Student: The target is an EthD family reductase from Sphingomonadales: MATISVIYPQGEQAEFDFEYYQSQHLPLLTQRWGPMLAGVEALRGTATPDGREAPYLAIALLRFTSIEALKAATGGEHAAEIFADIPKFTNVRPIVQINEQVPYPARPRGLSA

The starting binder is a nanobody, numbered sequentially along its chain: QVKLEESGGGLVQAGRSLRLSCAASEHTWNGWLMGWFRQAPGKERESVAVIITVFGITSYADSVKGRFTISRDNAKKTLYLQMNSLKPEDTAVYYCAALDLRRREYDSWGQGTQVTVSS

Backbone model:
Amino acid sequence: MATISVIYPQGEQAEFDFEYYQSQHLPLLTQRWGPMLAGVEALRGTATPDGREAPYLAIALLRFTSIEALKAATGGEHAAEIFADIPKFTNVRPIVQINEQVPYPARPRGLSA
Amino acid sequence: QVKLEESGGGLVQAGRSLRLSCAASEHTWNGWLMGWFRQAPGKERESVAVIITVFGITSYADSVKGRFTISRDNAKKTLYLQMNSLKPEDTAVYYCAALDLRRREYDSWGQGTQVTVSS
Repeated sequence: MATISVIYPQGEQAEFDFEYYQSQHLPLLTQRWGPMLAGVEALRGTATPDGREAPYLAIALLRFTSIEALKAATGGEHAAEIFADIPKFTNVRPIVQINEQVPYPARPRGLSA
Repeated sequence: QVKLEESGGGLVQAGRSLRLSCAASEHTWNGWLMGWFRQAPGKERESVAVIITVFGITSYADSVKGRFTISRDNAKKTLYLQMNSLKPEDTAVYYCAALDLRRREYDSWGQGTQVTVSS
């Protein structure tokens, strides 16, 4: 399981059009890369735990079925289209990195009441 | 101030090659997108090749795929367009441009360099 994280830092005069992002950008991404994706999670920053301004406007996690799928997607014919769409919803330069999952410890089946 | 400066145009026979260069300032070099555009007489400016600068992801117009290659030299802050197997229909003024993500628009354009391909 290989994941691309796309992180949009908060900043002065930062703009982020969440309506376009939700209705246009995320559908574009899933339509073009859908066969290679295991999941997409998009998060809107609201606050720090102590109520201060969130340091990141948005965080997206793009889970690919494998590292090979990730390489095919980012090296394929649709990558430029997807990344060139970013100026349509934000003036924030994203921080992008490739990640692997850190395995979780085993959990008991069910919880005690 | 000069942000982008194209060079390398000229007259060339069909089937030959030419390499265009675009020197960029540091701010323009760090733009989200850079690209080559062209405009033939009486036609609208069209995209030829684009690069997402931080990822090296490239895209080409169908009419130039397999013949043209966009590339970057970070040390020289220079964008290149290698044009192989040139055709008379490639005749145009070629411009480089950079998209400033903060303004969300191509706000830097060169003056252009003429490419003329004779048959």

Where do they meet?

Tutor: The nanobody's three CDR loops face the target's helical stretch around A80, F83 and P87, and the loop from T90 to P94. All structures and binding effects here are computed, not measured.

Student: Is binding lost with F55L/T58I/S59F/L99M?

Tutor: Yes, predicted binding drops sharply. Binder F55 normally rests against target F83 and V96, and L99 against P87, while T58 and S59 graze A80. The variant has no reliable placement, and no single change can be blamed.

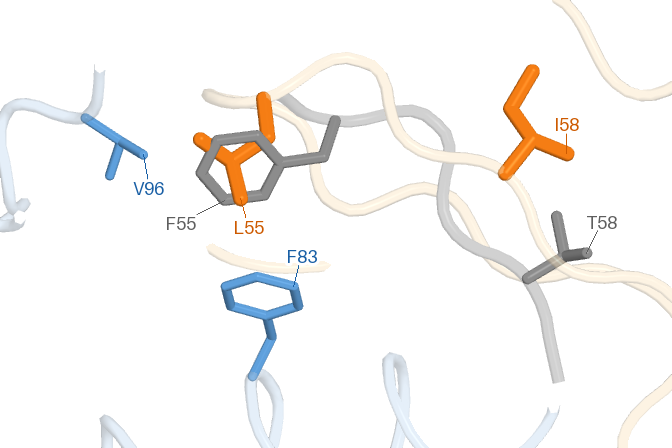
F55L and T58I near target F83 and V96, with old side chains gray, new ones orange and target residues blue. These views use one predicted model apiece and draw its polar contacts as dashes; the text counts only contacts that most of the models share.

Student: Is the R104K variant a weaker or stronger partner?

Tutor: Much weaker, the model suggests. In CDR3, R104 forms a salt bridge with target E15 and lies along P87, T90 and N91. Lysine keeps only P87, hydrogen-bonding to its backbone, so positive charge alone seems insufficient.

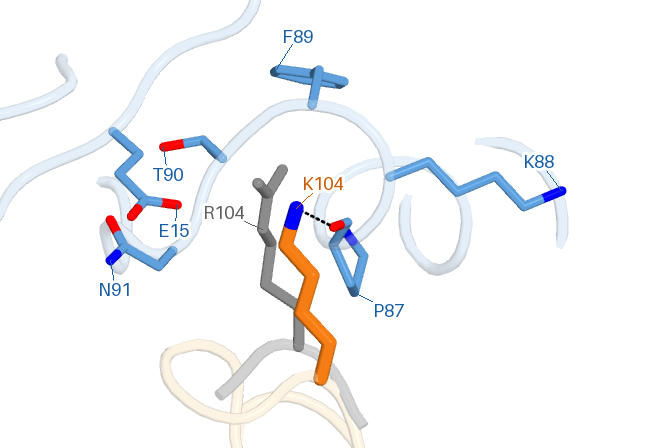
R104K with target E15, P87 and N91.

Student: Predict the consequence of S59F for target engagement.

Tutor: Probably weaker engagement. The CDR2 serine only skims target A80, whereas phenylalanine presses against it. That added contact doesn't explain the decline.

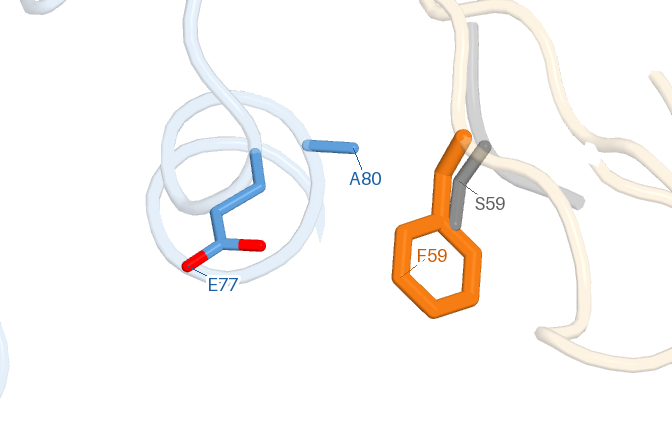
S59F with target E77 and A80.

Student: Does binding fall with N30V/L33I/S59T/L99G?

Tutor: Yes, steeply in the prediction, with no dependable pose. Originally, binder N30's backbone bonds to target R93, L33 touches A84, S59 brushes A80 and L99 meets P87. Glycine removes that last side chain, but any of these changes could matter.

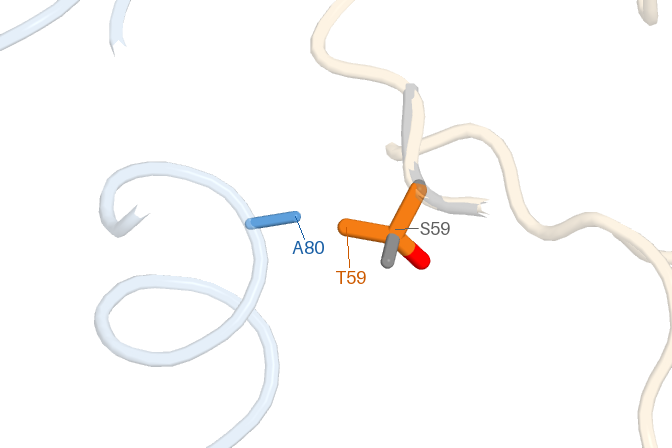
S59T near target A80, with the variant laid onto the earlier pose.

Student: Is I57W/L99R/L101W/R102K weaker or stronger?

Tutor: Far weaker, it appears, and the model cannot place it convincingly. Binder I57 normally covers target A79, A80 and F83, L99 and L101 share P87, and R102 grazes N91. Added bulk or charge may disrupt the fit, though the effects are inseparable.

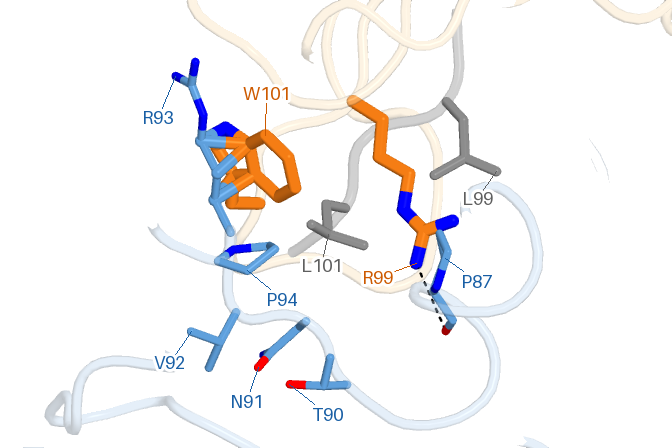
L101W and L99R near target P87, N91 and R93.

Student: What should N30D/L33Y/V54I/L101S do to engagement?

Tutor: Probably weaken it greatly, again leaving the pose uncertain. Binder N30 and V54 start beside target R93, and L33 beside A84. Serine offers little to replace L101's nonpolar surface against P87 and N91 through R93, but that is only one possible cause.

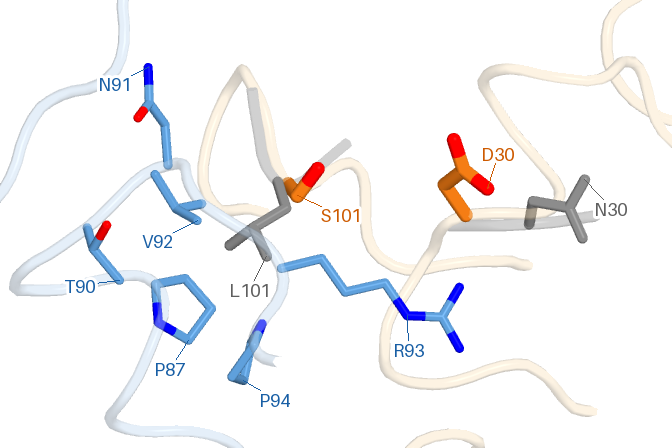
L101S and N30D near target P87, V92 and R93.

Student: Is binding lost with R104Q?

Tutor: Yes, a large loss is predicted, and no credible pose emerges. Neutral glutamine cannot reproduce arginine's salt bridge to target E15.

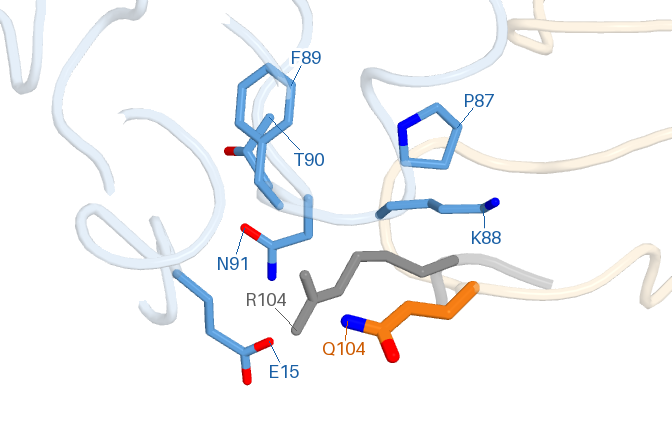
R104Q near target E15, P87 and N91, with the variant laid onto the earlier pose.

Student: Is F55W a weaker or stronger partner?

Tutor: Apparently neither, in the model. Both rings lie against target F83 and V96, so this CDR2 position seems to accept a larger aromatic without profiting. The starting design remains the baseline.

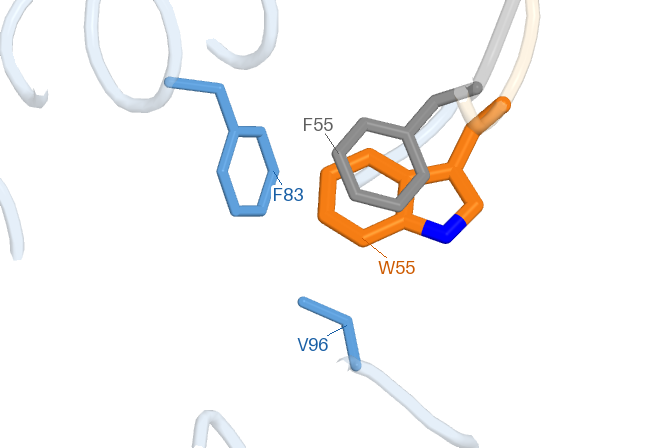
F55W with target F83 and V96.

Student: Predict the consequence of I57F.

Tutor: Probably much stronger engagement. Phenylalanine keeps isoleucine's contacts with target A79, A80 and F83 and also reaches T74, plausibly covering this mostly nonpolar patch better. Binder R104 also gains hydrogen bonds to the target backbone at P87 and K88. This becomes the baseline.

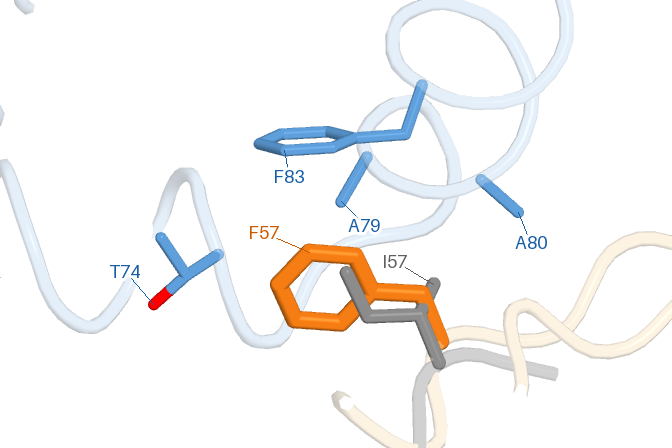
I57F with target T74, A79, A80 and F83.

Student: On that baseline, is binding lost with R104K?

Tutor: Yes, predicted binding falls heavily, with no trustworthy placement. Arginine's branched guanidinium group can serve target E15 and nearby backbone together, which lysine's single amine presumably cannot match.

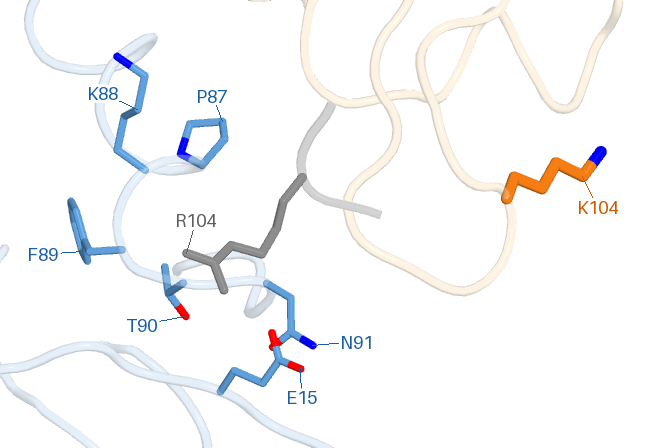
R104K near target E15, P87 and K88, with the variant laid onto the earlier pose.

Student: Is R103Y weaker or stronger?

Tutor: Much weaker, by the prediction. Neither residue at this CDR3 position steadily touches the target, yet the pose shifts. Binder W32 loses target P87 and R93, V50 replaces I52 against A80, and binder D62 approaches the like-charged target E77. R103 may support the loop's shape indirectly.

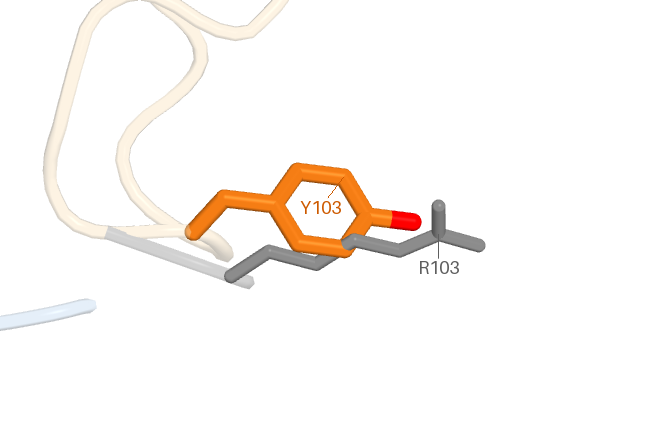
R103Y, with no target residue close enough to draw.

Student: What does N30S mean for engagement?

Tutor: Probably no change. This CDR1 position bonds to target R93 through its backbone, which serine supplies equally well. The baseline keeps N30.

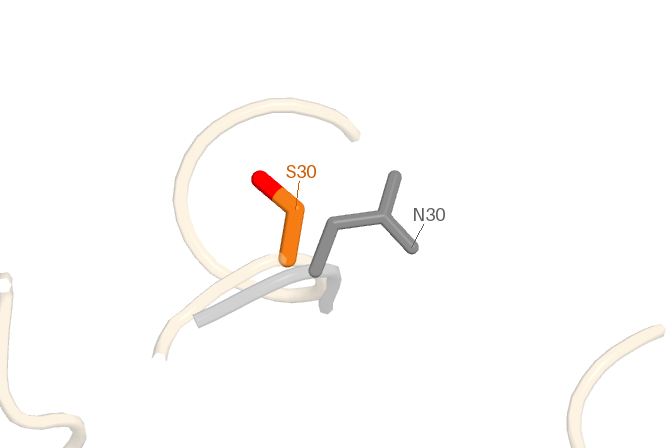
N30S, with no target residue close enough to draw.

Student: Does binding fall with R104I?

Tutor: Yes, severely in the model, which finds no convincing pose. Isoleucine's side chain can neither pair with target E15 nor hydrogen-bond to the backbone at P87 and K88.

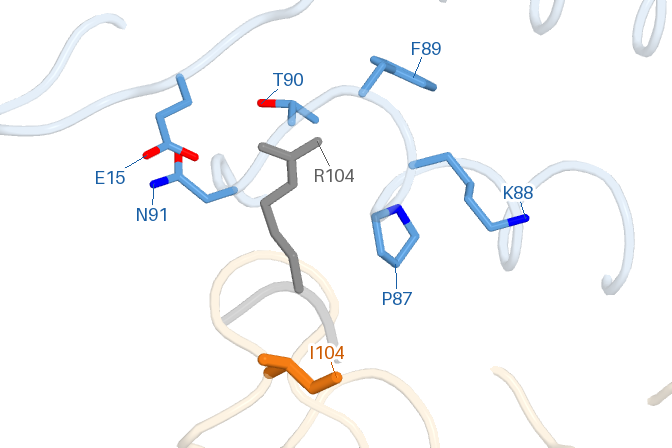
R104I near target E15, P87 and K88, with the variant laid onto the earlier pose.

Student: Is F55I a weaker or stronger partner?

Tutor: Far weaker, it appears. Isoleucine still touches target F83 and V96, but the binder repositions, its W32 leaving R93 and its I52 leaving A80 and A84. New contacts elsewhere don't compensate. Since tryptophan is tolerated, a flat aromatic face may hold the pose.

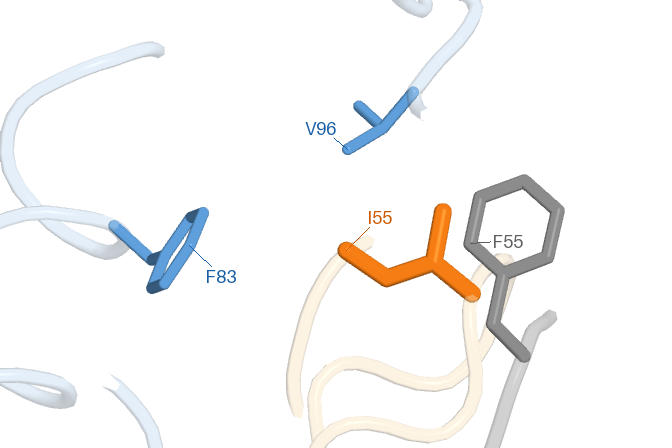
F55I with target F83 and V96, with the old binder laid onto the new pose.

Student: Predict the consequence of W32F.

Tutor: Probably weaker engagement. This CDR1 tryptophan hydrogen-bonds to target F83's backbone and spans F83, I86, P87, R93 and P94. Phenylalanine, smaller and lacking the ring NH, retains only I86 and P87. Binder K65's salt bridge to target E77 also disappears.

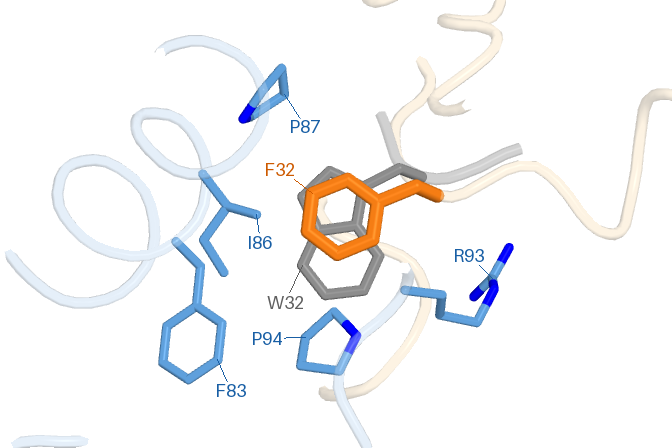
W32F with target F83, I86, P87, R93 and P94.

Student: Is binding lost with G31A?

Tutor: No, it's predicted to improve. Both residues merely brush target R93, so contacts don't explain the gain, though alanine might stiffen CDR1. G31A joins I57F in the baseline.

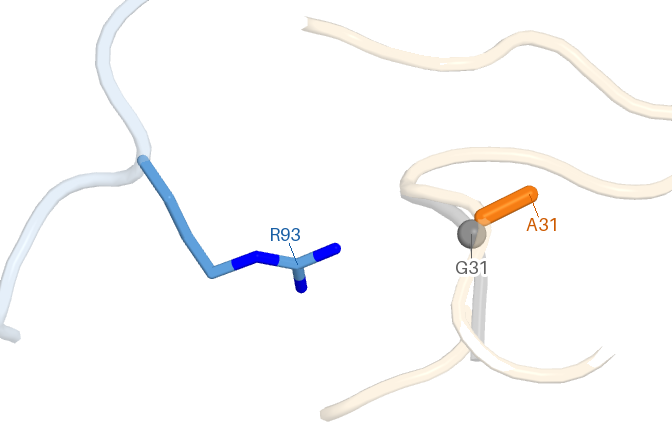
G31A with target R93.

Student: Is T28A/I52V/V54D/L101I weaker or stronger?

Tutor: Stronger, the model suggests. Binder D54 forms a salt bridge with target R93, which valine only grazed, and binder A31's backbone now bonds to R93 too. V52 gives up target A84, I101 gives up I86 and P87, and position 28 still has no steady contact. The salt bridge is a plausible contributor, but no change is isolated. All four enter the baseline.

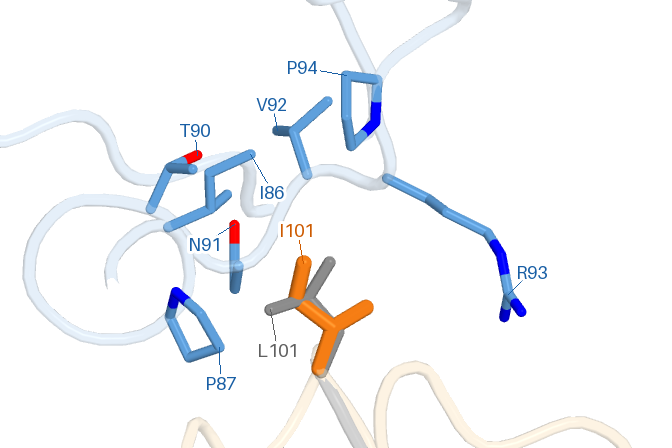
L101I with target P87, N91, V92 and R93.

Student: What should I101D do to engagement?

Tutor: Probably weaken it greatly. Aspartate gains a salt bridge to target R93 but gives up isoleucine's fit along N91, V92 and R93. Binder R104 also loses its bonds to target E15 and the P87 backbone. The new charge pair seems to cost more than it supplies.

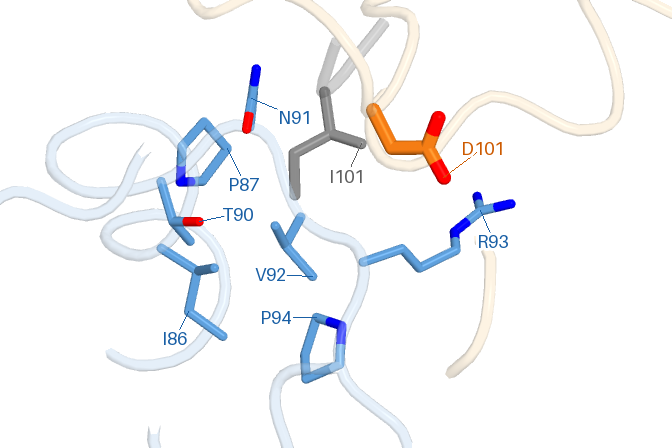
I101D with target N91, V92 and R93.

Student: Which design is best overall, and what does this target want?

Tutor: T28A/G31A/I52V/V54D/I57F/L101I is best, with a confidently modelled interface and far stronger predicted binding than the start: QVKLEESGGGLVQAGRSLRLSCAASEHAWNAWLMGWFRQAPGKERESVAVIVTDFGFTSYADSVKGRFTISRDNAKKTLYLQMNSLKPEDTAVYYCAALDIRRREYDSWGQGTQVTVSS

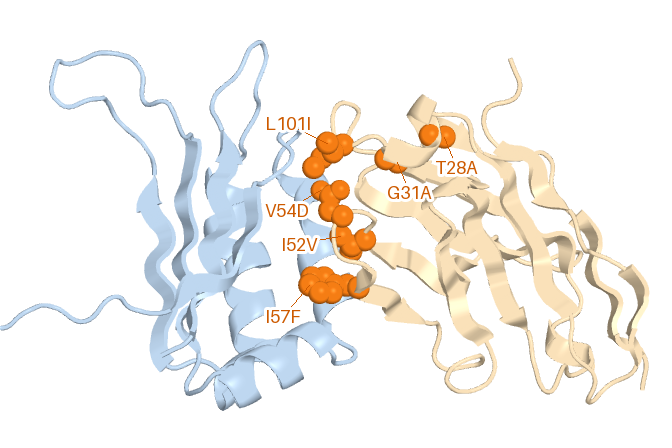
The final complex, with the target pale blue, the binder pale orange and side chains that differ from the start as orange spheres.

Tutor: The predictions favor aromatic side chains around target F83: tryptophan at binder 32 for its breadth and hydrogen bond, phenylalanine or tryptophan at 55, and phenylalanine at 57. They favor arginine at binder 104, linking target E15 and the backbone at P87 and K88, and leucine or isoleucine at 101. Alanine helps at 31, and aspartate at 54 suits target R93, although it is tested only alongside other changes.

They disfavor lysine, glutamine or isoleucine at binder 104, phenylalanine at 32 or 59, isoleucine at 55, tyrosine at 103 and aspartate at 101. A new contact seems worthwhile only when the existing ones holding the pose survive.